# A minibinder on the helical face of a fish interleukin 15

The binder covers a mostly helical surface of interleukin 15, like isoform X3, from Hoplias malabaricus, where a leucine-rich patch is bordered by polar and charged side chains. Every structure and binding outcome here comes from computer modelling, with nothing measured.

Target sequence, possibly a single domain of the protein: MTGKLHHQELYSQDCKLYTPSVLDYRQNCSKSTIECFLKEVNVLIKETNAKDQGLLTLLKKIVYQLQDKKPPCPACEVYKEQKPEDFLKSLKTILQMMNTINELQ

Starting binder, 89 residues: QREELYARLRRQIDAEYEAAGGGDPAEFEAFERLFYGAAAAEEEDDDDDDAEEAERRRIEEILQLPLKYQQMYIVNKVEALELRRELAQ

Folding the sequences together gives this model.
């Protein structure tokens, strides 16, 4: 073994992040999938030493407003691991599908 | 670099505004104040709780704008992270 844990790869460009799919979001566990994105965005931000609180706050608000239709929902760790670039593309695609922050108003 | 980040975001956001057909300039100016104000605040060495409260307030103001600005706010928060990572490499 190279002596490195899978999730502890040395820097952000080597890490892989659990990435729910569009289907996972659209089906029964929308809240849980966005919670997973939120946790993994936190990991990504810490690795880059970024101060990106705005995105975290936004995701927290979205999670608060969503509901899982048929719990129990899968743990974040069951989703396919993706490079940060593909993870962020998937997150962006899902957020674009929401149309608005306040659609639950 | 921070200057390059904001230059790229500005070009992208201006293009998105034009592609959506433009609109009321005052509403776009309000969006710009909220989005770029958030980015400037994130540069500060703030307590996470204070930053979170400030962002919640900005989000409430964004919710008062037409839906297209709400979408622009969400998507461009992710774009900013993508660009920040790209420029850090």
């Amino acid at each position: 073994m190279t002596g490195k844990l899978h999730h502890q790869e040395l820097y952000s460009q080597d890490c892989k992040l659990y990435t729910p799919s569009v289907l996972d979001y659209r089906q029964n566990c929308s809240k849980s999938t966005i919670e997973c994105f939120l946790k993994e965005v936190n990991v990504l931000i810490k690795e880059t030493n970024a101060k990106d609180q705005g995105l975290l706050t936004l995701l927290k608000k979205i999670v608060y407003q969503l509901q899982d239709k048929k719990p129990p929902c899968p743990a974040c760790e069951v989703y396919k691991e993706q490079k940060p670039e593909d993870f962020l593309k998937s997150l962006k695609t899902i957020l674009q599908m929401m149309n608005t922050i306040n659609e639950l108003q | 670099q921070r200057e390059e980040l904001y230059a790229r975001l500005r070009r992208q956001i201006d293009a998105e505004y034009e592609a959506a057909g433009g609109g009321d300039p005052a509403e776009f100016e309000a969006f710009e104040r909220l989005f770029y104000g958030a980015a400037a605040a994130e540069e500060e060495d703030d307590d996470d709780d204070d930053a979170e409260e400030a962002e919640r307030r900005r989000i409430e103001e964004i919710l008062q704008l037409p839906l297209k600005y709400q979408q622009m706010y969400i998507v461009n928060k992710v774009e900013a992270l993508e660009l920040r990572r790209e420029l850090a490499q």

The binder lays its helix 4 along the patch, with helices 2 and 3 at the border. Each round makes substitutions in the reference, the best design so far.

## The middle of helix 4

Imagine the starting binder with I74L and V75I. How does its affinity compare?

It is predicted to be higher, and this design becomes the reference, carrying both substitutions forward. I74 touches target L58, L95 and I101; in a shifted pose, L74 nestles among target L55, L58, L59, I62 and L95. Position 75 keeps target Q96 and trades K92 for L95. Fuller burial in the hydrophobic patch probably helps, though neither substitution can be credited alone.

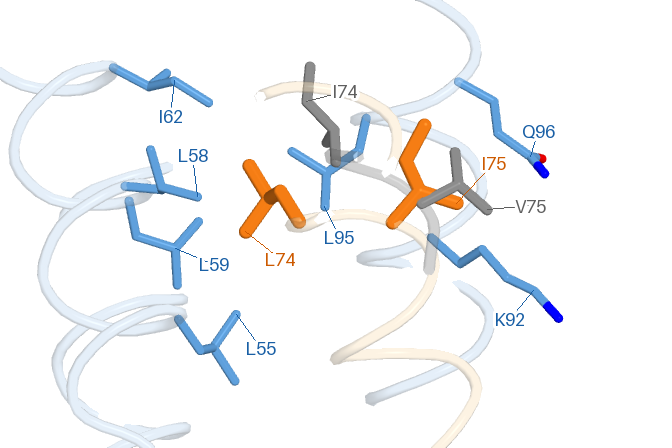
I74L and V75I with target L55, L58, L59, I62, L95 and Q96, with old side chains in gray, new ones in orange and target residues in blue. Only one of the repeated predictions is pictured each time, with dashes for its possible hydrogen bonds; some don't hold up in repeat predictions, and the text doesn't count them.

If the reference acquires Q71V, which way does binding move?

Downward, the model predicts, so the reference stays. Q71 rests against target N99, and valine keeps that contact while adding target I62 and L95. Elsewhere, binder E42, I59 and Y73 lose their contacts with target K51, Q53 and G54, respectively. Valine's branched shape is less comfortable in a helix, which may outweigh the added packing.

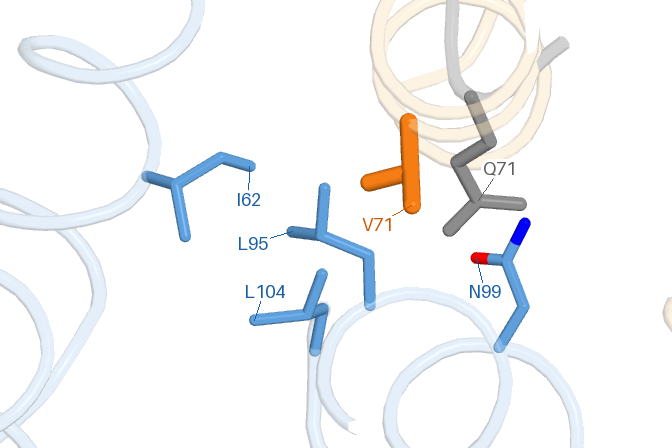
Q71V with target I62, L95, N99 and L104.

Up, down or flat: binding after A41D and I75Y?

Down, by prediction, and both are dropped. Position 41, in helix 2, makes no lasting target contact as either residue. Tyrosine at 75 keeps target Q96 but exchanges L95 for K92, and the salt bridge from binder R85 to target E85 disappears. The ring may fit less well than isoleucine, though A41D could also contribute.

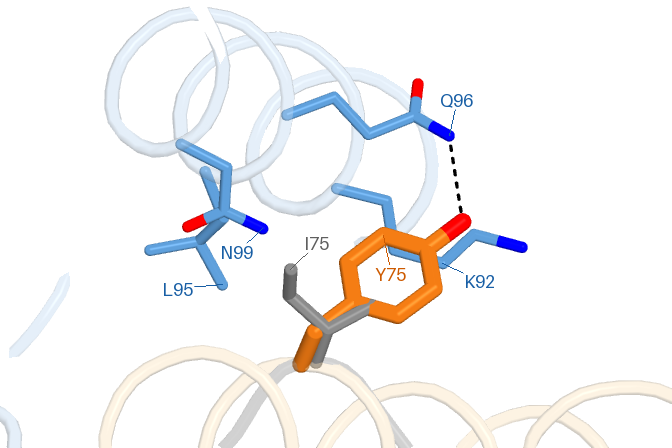
I75Y with target K92, L95, Q96 and N99.

Suppose only Q71L separates a binder from the reference. How do their affinities compare?

They are computed to be comparable, and the reference stands. Leucine retains glutamine's contact with target N99 and also reaches target I62, M98 and L104. A nonpolar side chain is evidently tolerated here, but touching more hydrophobic residues does not guarantee a gain.

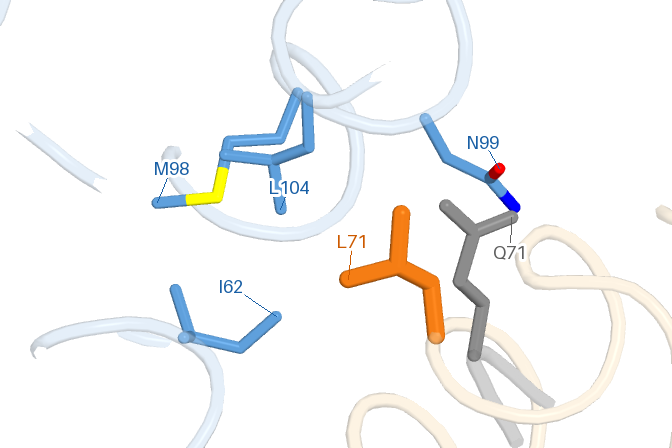
Q71L with target I62, M98, N99 and L104.

## Around the rim

Where does binding go if the reference takes on E55Y and L63N?

Most likely downward, according to the model, so neither is kept. Both sit in helix 3. E55 only grazes target Q53 and G54, whereas tyrosine settles against Q53. Position 63 skims target T57, L58 and K61 as either leucine or asparagine. Binder I59 loses target G54, but these small changes do not clearly explain the decline.

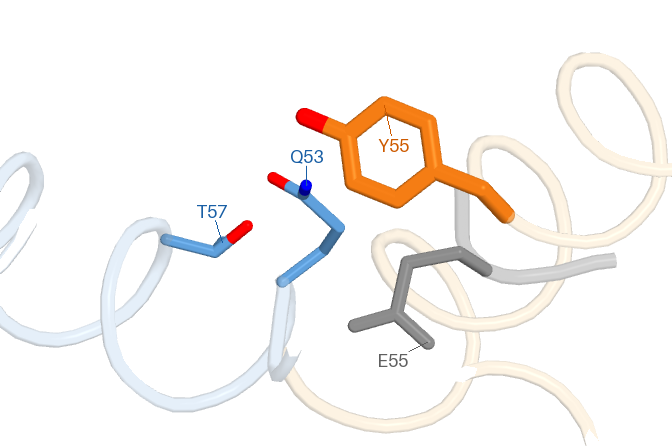
E55Y with target Q53 and T57, the old binder overlaid on the new pose.

Does R85S send binding up, down or nowhere?

The prediction is flat, leaving the reference in place. Near the end of helix 4, R85 lies against target P84 and forms a salt bridge with target E85. Serine gives up the charge pairing and touches target Y11 and E85. The bridge seems dispensable, as is common when water competes for charges at an interface's edge.

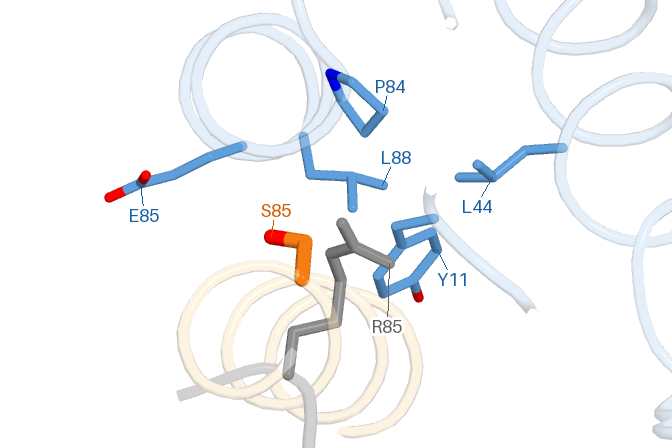
R85S with target Y11, P84, E85 and L88.

Picture the reference with E55A and Q71N. What becomes of its affinity?

Modelled affinity is roughly unchanged, and the pair is set aside. Alanine removes the faint contact of position 55 with target Q53 and G54. Asparagine at 71 stays against target N99 and adds a hydrogen bond to it. That bond may merely replace one to water, or the two substitutions may offset each other.

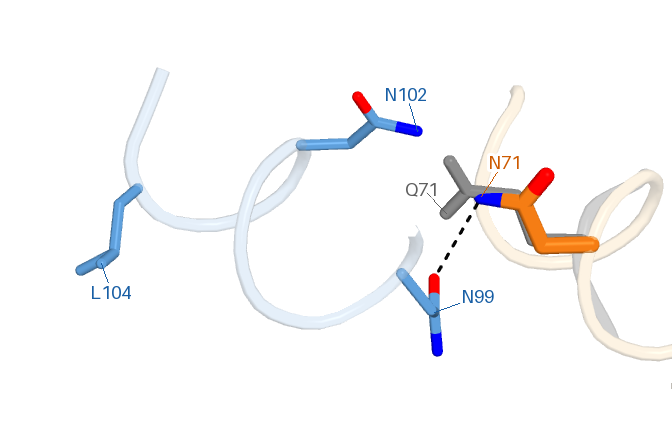
Q71N with target N99, N102 and L104.

Given E42S and R85M, in which direction does binding move?

Probably nowhere, the model says, so the reference holds. E42 touches target K51 but sits near the like charge of target D52; serine leaves both behind, perhaps shedding a benefit and a penalty together. Methionine at 85 lies against target P84 and E85 without a salt bridge, again suggesting that arginine is optional.

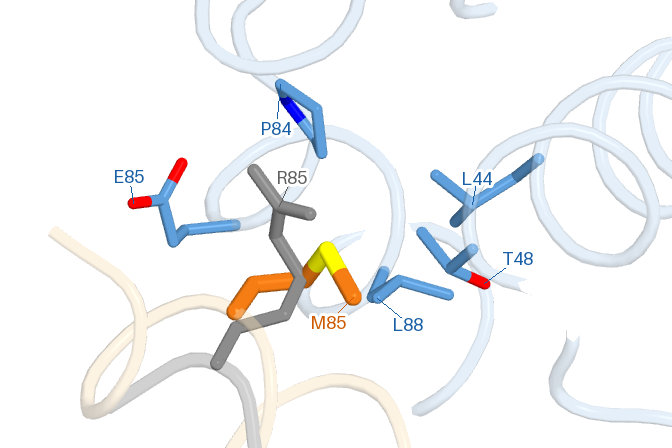
R85M with target L44, P84, E85 and L88.

## Where helices 3 and 4 meet the target

Up, down or flat: binding with I75P and E79I?

Sharply down in the prediction, and both are discarded. Proline at 75 keeps target Q96 but loses L95, while isoleucine at 79 replaces a salt bridge to target K92 with simple packing. The pose shifts, and binder I59 leaves target Q53, G54 and T57. Proline cannot donate a backbone hydrogen bond and may distort helix 4, although the lost bridge could share the blame.

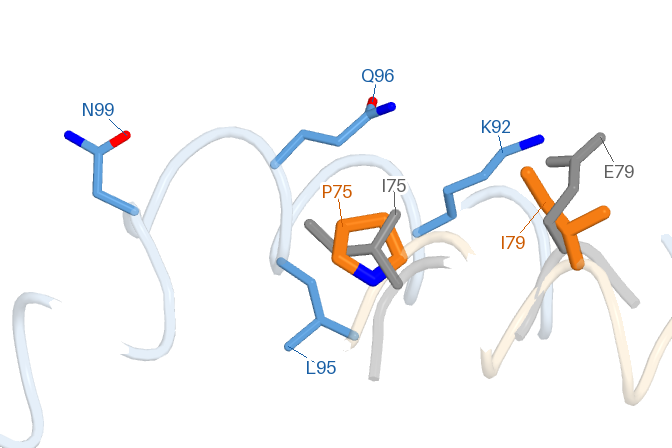
I75P and E79I with target K92, L95, Q96 and N99.

Imagine a version carrying E42R and I75L. How does its affinity compare with the reference's?

It is predicted to be lower, so this version goes no further. Arginine at 42 still touches target K51 and removes the like-charge pairing with target D52. Leucine at 75 keeps target L95 and Q96 and adds K92. However, the pose shifts: binder Q70 loses its hydrogen bond to target K61, and binder L74 loses target L55. Those losses may outweigh the local gains, whichever substitution causes them.

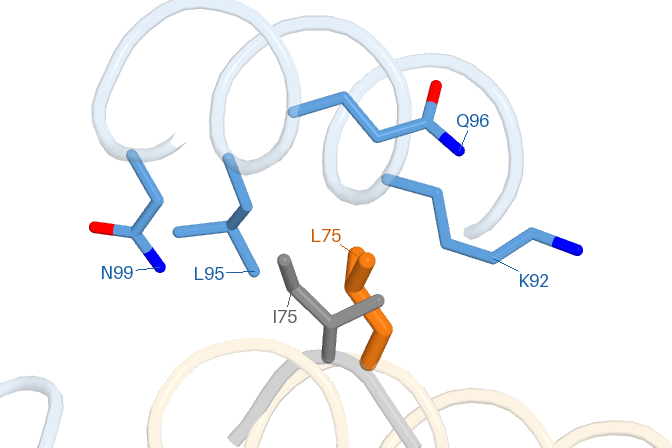
I75L with target K92, L95, Q96 and N99.

If the reference gains L63Y, which way does binding head?

Downward, by the computation, and leucine stays. L63 brushes target T57, L58 and K61, while tyrosine leans on K61. The binder repositions, with its I59 leaving target Q53 and G54 for L58 and its E42 leaving target K51. The ring may be accommodated only by disturbing how helix 3 sits.

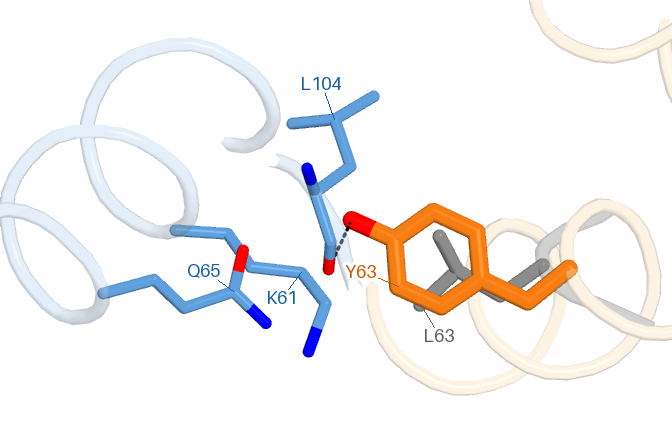
L63Y with target K61, Q65 and L104, the old binder overlaid on the new pose.

After Q70L, is binding up, down or flat?

Far down, the model predicts, and the substitution is rejected. Q70, in helix 4, hydrogen-bonds to target K61, which a leucine side chain cannot do. The variant yields no reliable bound arrangement, so its contacts cannot be read. The likely lesson is that this lysine needs a polar partner that helps position the binder.

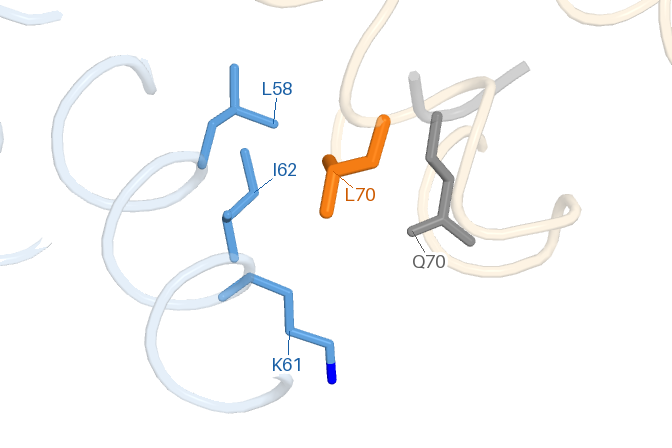
Q70L with target L58, K61 and I62.

## Along the face of helix 4

Consider a binder that differs from the reference only by Y73K. How does its affinity compare?

Expected affinity is lower, so tyrosine remains. Y73 covers target G54 and L58, whereas lysine holds only L58. Binder E42 and I59 also lose target K51 and Q53, respectively. Glycine leaves a stretch of helix backbone exposed, and a flat ring plausibly covers it better than a flexible, charged chain.

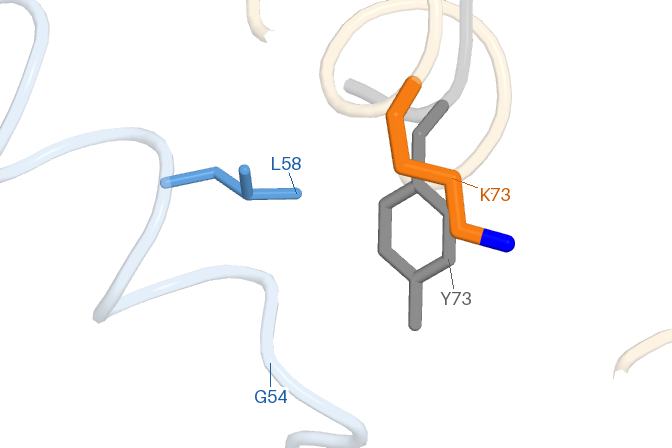
Y73K with target G54 and L58.

Should the reference acquire L63M and Q71D, where does binding go?

Steeply downward in the model, and neither is retained. Methionine turns the light touch at 63 into packing against target K61, while aspartate at 71 hardly reaches target N99. The pose moves, breaking the hydrogen bond from binder Q70 to target K61. Since the similarly sized asparagine appears tolerated at 71, a charge beside the hydrophobic patch is a plausible cause, but L63M is not ruled out.

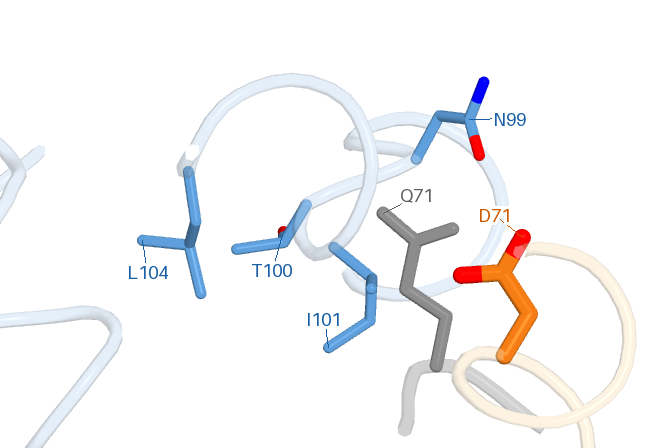
Q71D with target N99, T100, I101 and L104.

Up, down or flat: binding once Q71L and L74K are made?

Far down, by prediction, and the reference is kept. Q71 normally meets target N99, and L74 sits among target L55, L58, L59, I62 and L95; the variant has no trustworthy pose to compare. Because Q71L alone changes little, L74K is the likely cause. Burying lysine there would strip water from its charge without offering a partner.

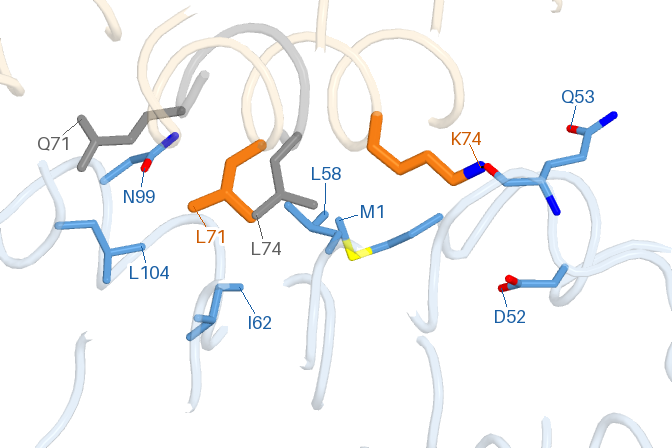
Q71L and L74K with target D52, L58, I62, N99 and L104.

Imagine the reference altered by E55A and L81Y. How does affinity compare?

It is modelled as about the same, and neither substitution is adopted. Alanine again gives up the glancing contact with target Q53 and G54. L81 touches target L88, while tyrosine also reaches target A50, D52 and L55 and hydrogen-bonds to D52. There seems to be room for a ring, though the contacts do not explain why it brings no net gain.

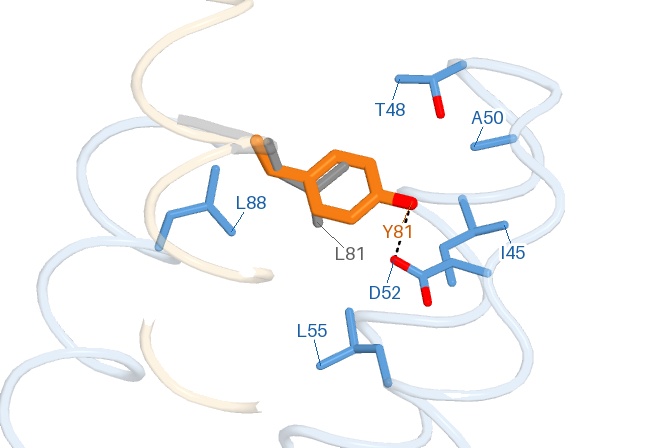
L81Y with target A50, D52, L55 and L88.

If the reference takes on Q71Y, which way does binding move?

Upward, the model predicts, and this design becomes the reference. Tyrosine keeps glutamine's contact with target N99 and extends to M98 and N102. Binder L63 now settles against target L58 and K61, and binder L67 against target N102. A broad ring with a polar tip may suit this mix of methionine and amides better than the smaller side chains tried here.

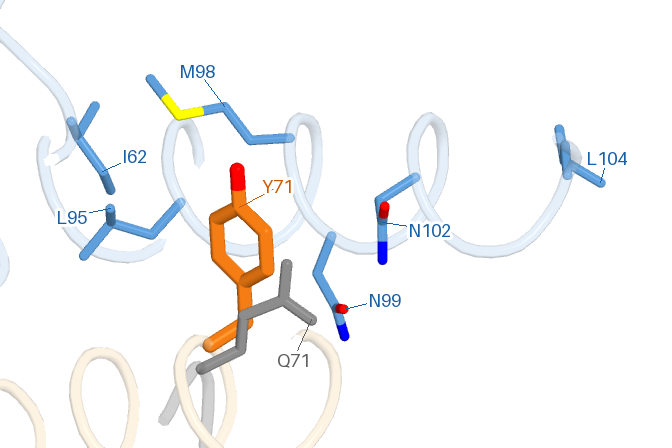
Q71Y with target M98, N99 and N102.

## The interface as a whole

The best design overall carries Q71Y, I74L and V75I. It is predicted to bind better than the starting binder, with a confidently modelled interface.

Its sequence: QREELYARLRRQIDAEYEAAGGGDPAEFEAFERLFYGAAAAEEEDDDDDDAEEAERRRIEEILQLPLKYQYMYLINKVEALELRRELAQ

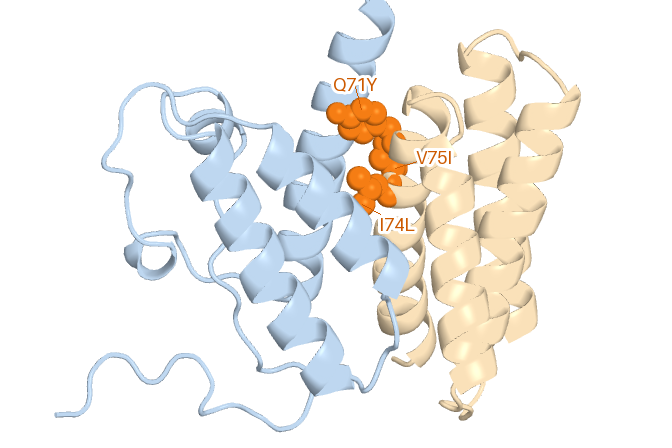
The final complex, with the target in pale blue, the binder in pale orange and side chains that differ from the start as orange spheres.

What does this target want from a binder?

The predictions favor a helix 4 with a hydrophobic center: leucine at 74 in the patch around target L58 and L95, isoleucine at 75 beside it, and V78 against target L88 and L91. They favor tyrosine at 71 against target M98, N99 and N102, tyrosine at 73 over target G54 and L58, and glutamine at 70 as a hydrogen-bond partner for target K61. The best design also pairs E79 and E82 with target K92 and rests I59 on target Q53, G54 and T57, though these are not tested in isolation.

Binder positions 81 and 85 look more permissive, as does trimming 42 or 55 to a small residue. The predictions argue against lysine at 73 or 74, leucine at 70, valine at 71 and tyrosine at 63. On evidence from paired substitutions, they also discourage aspartate at 71 and proline at 75.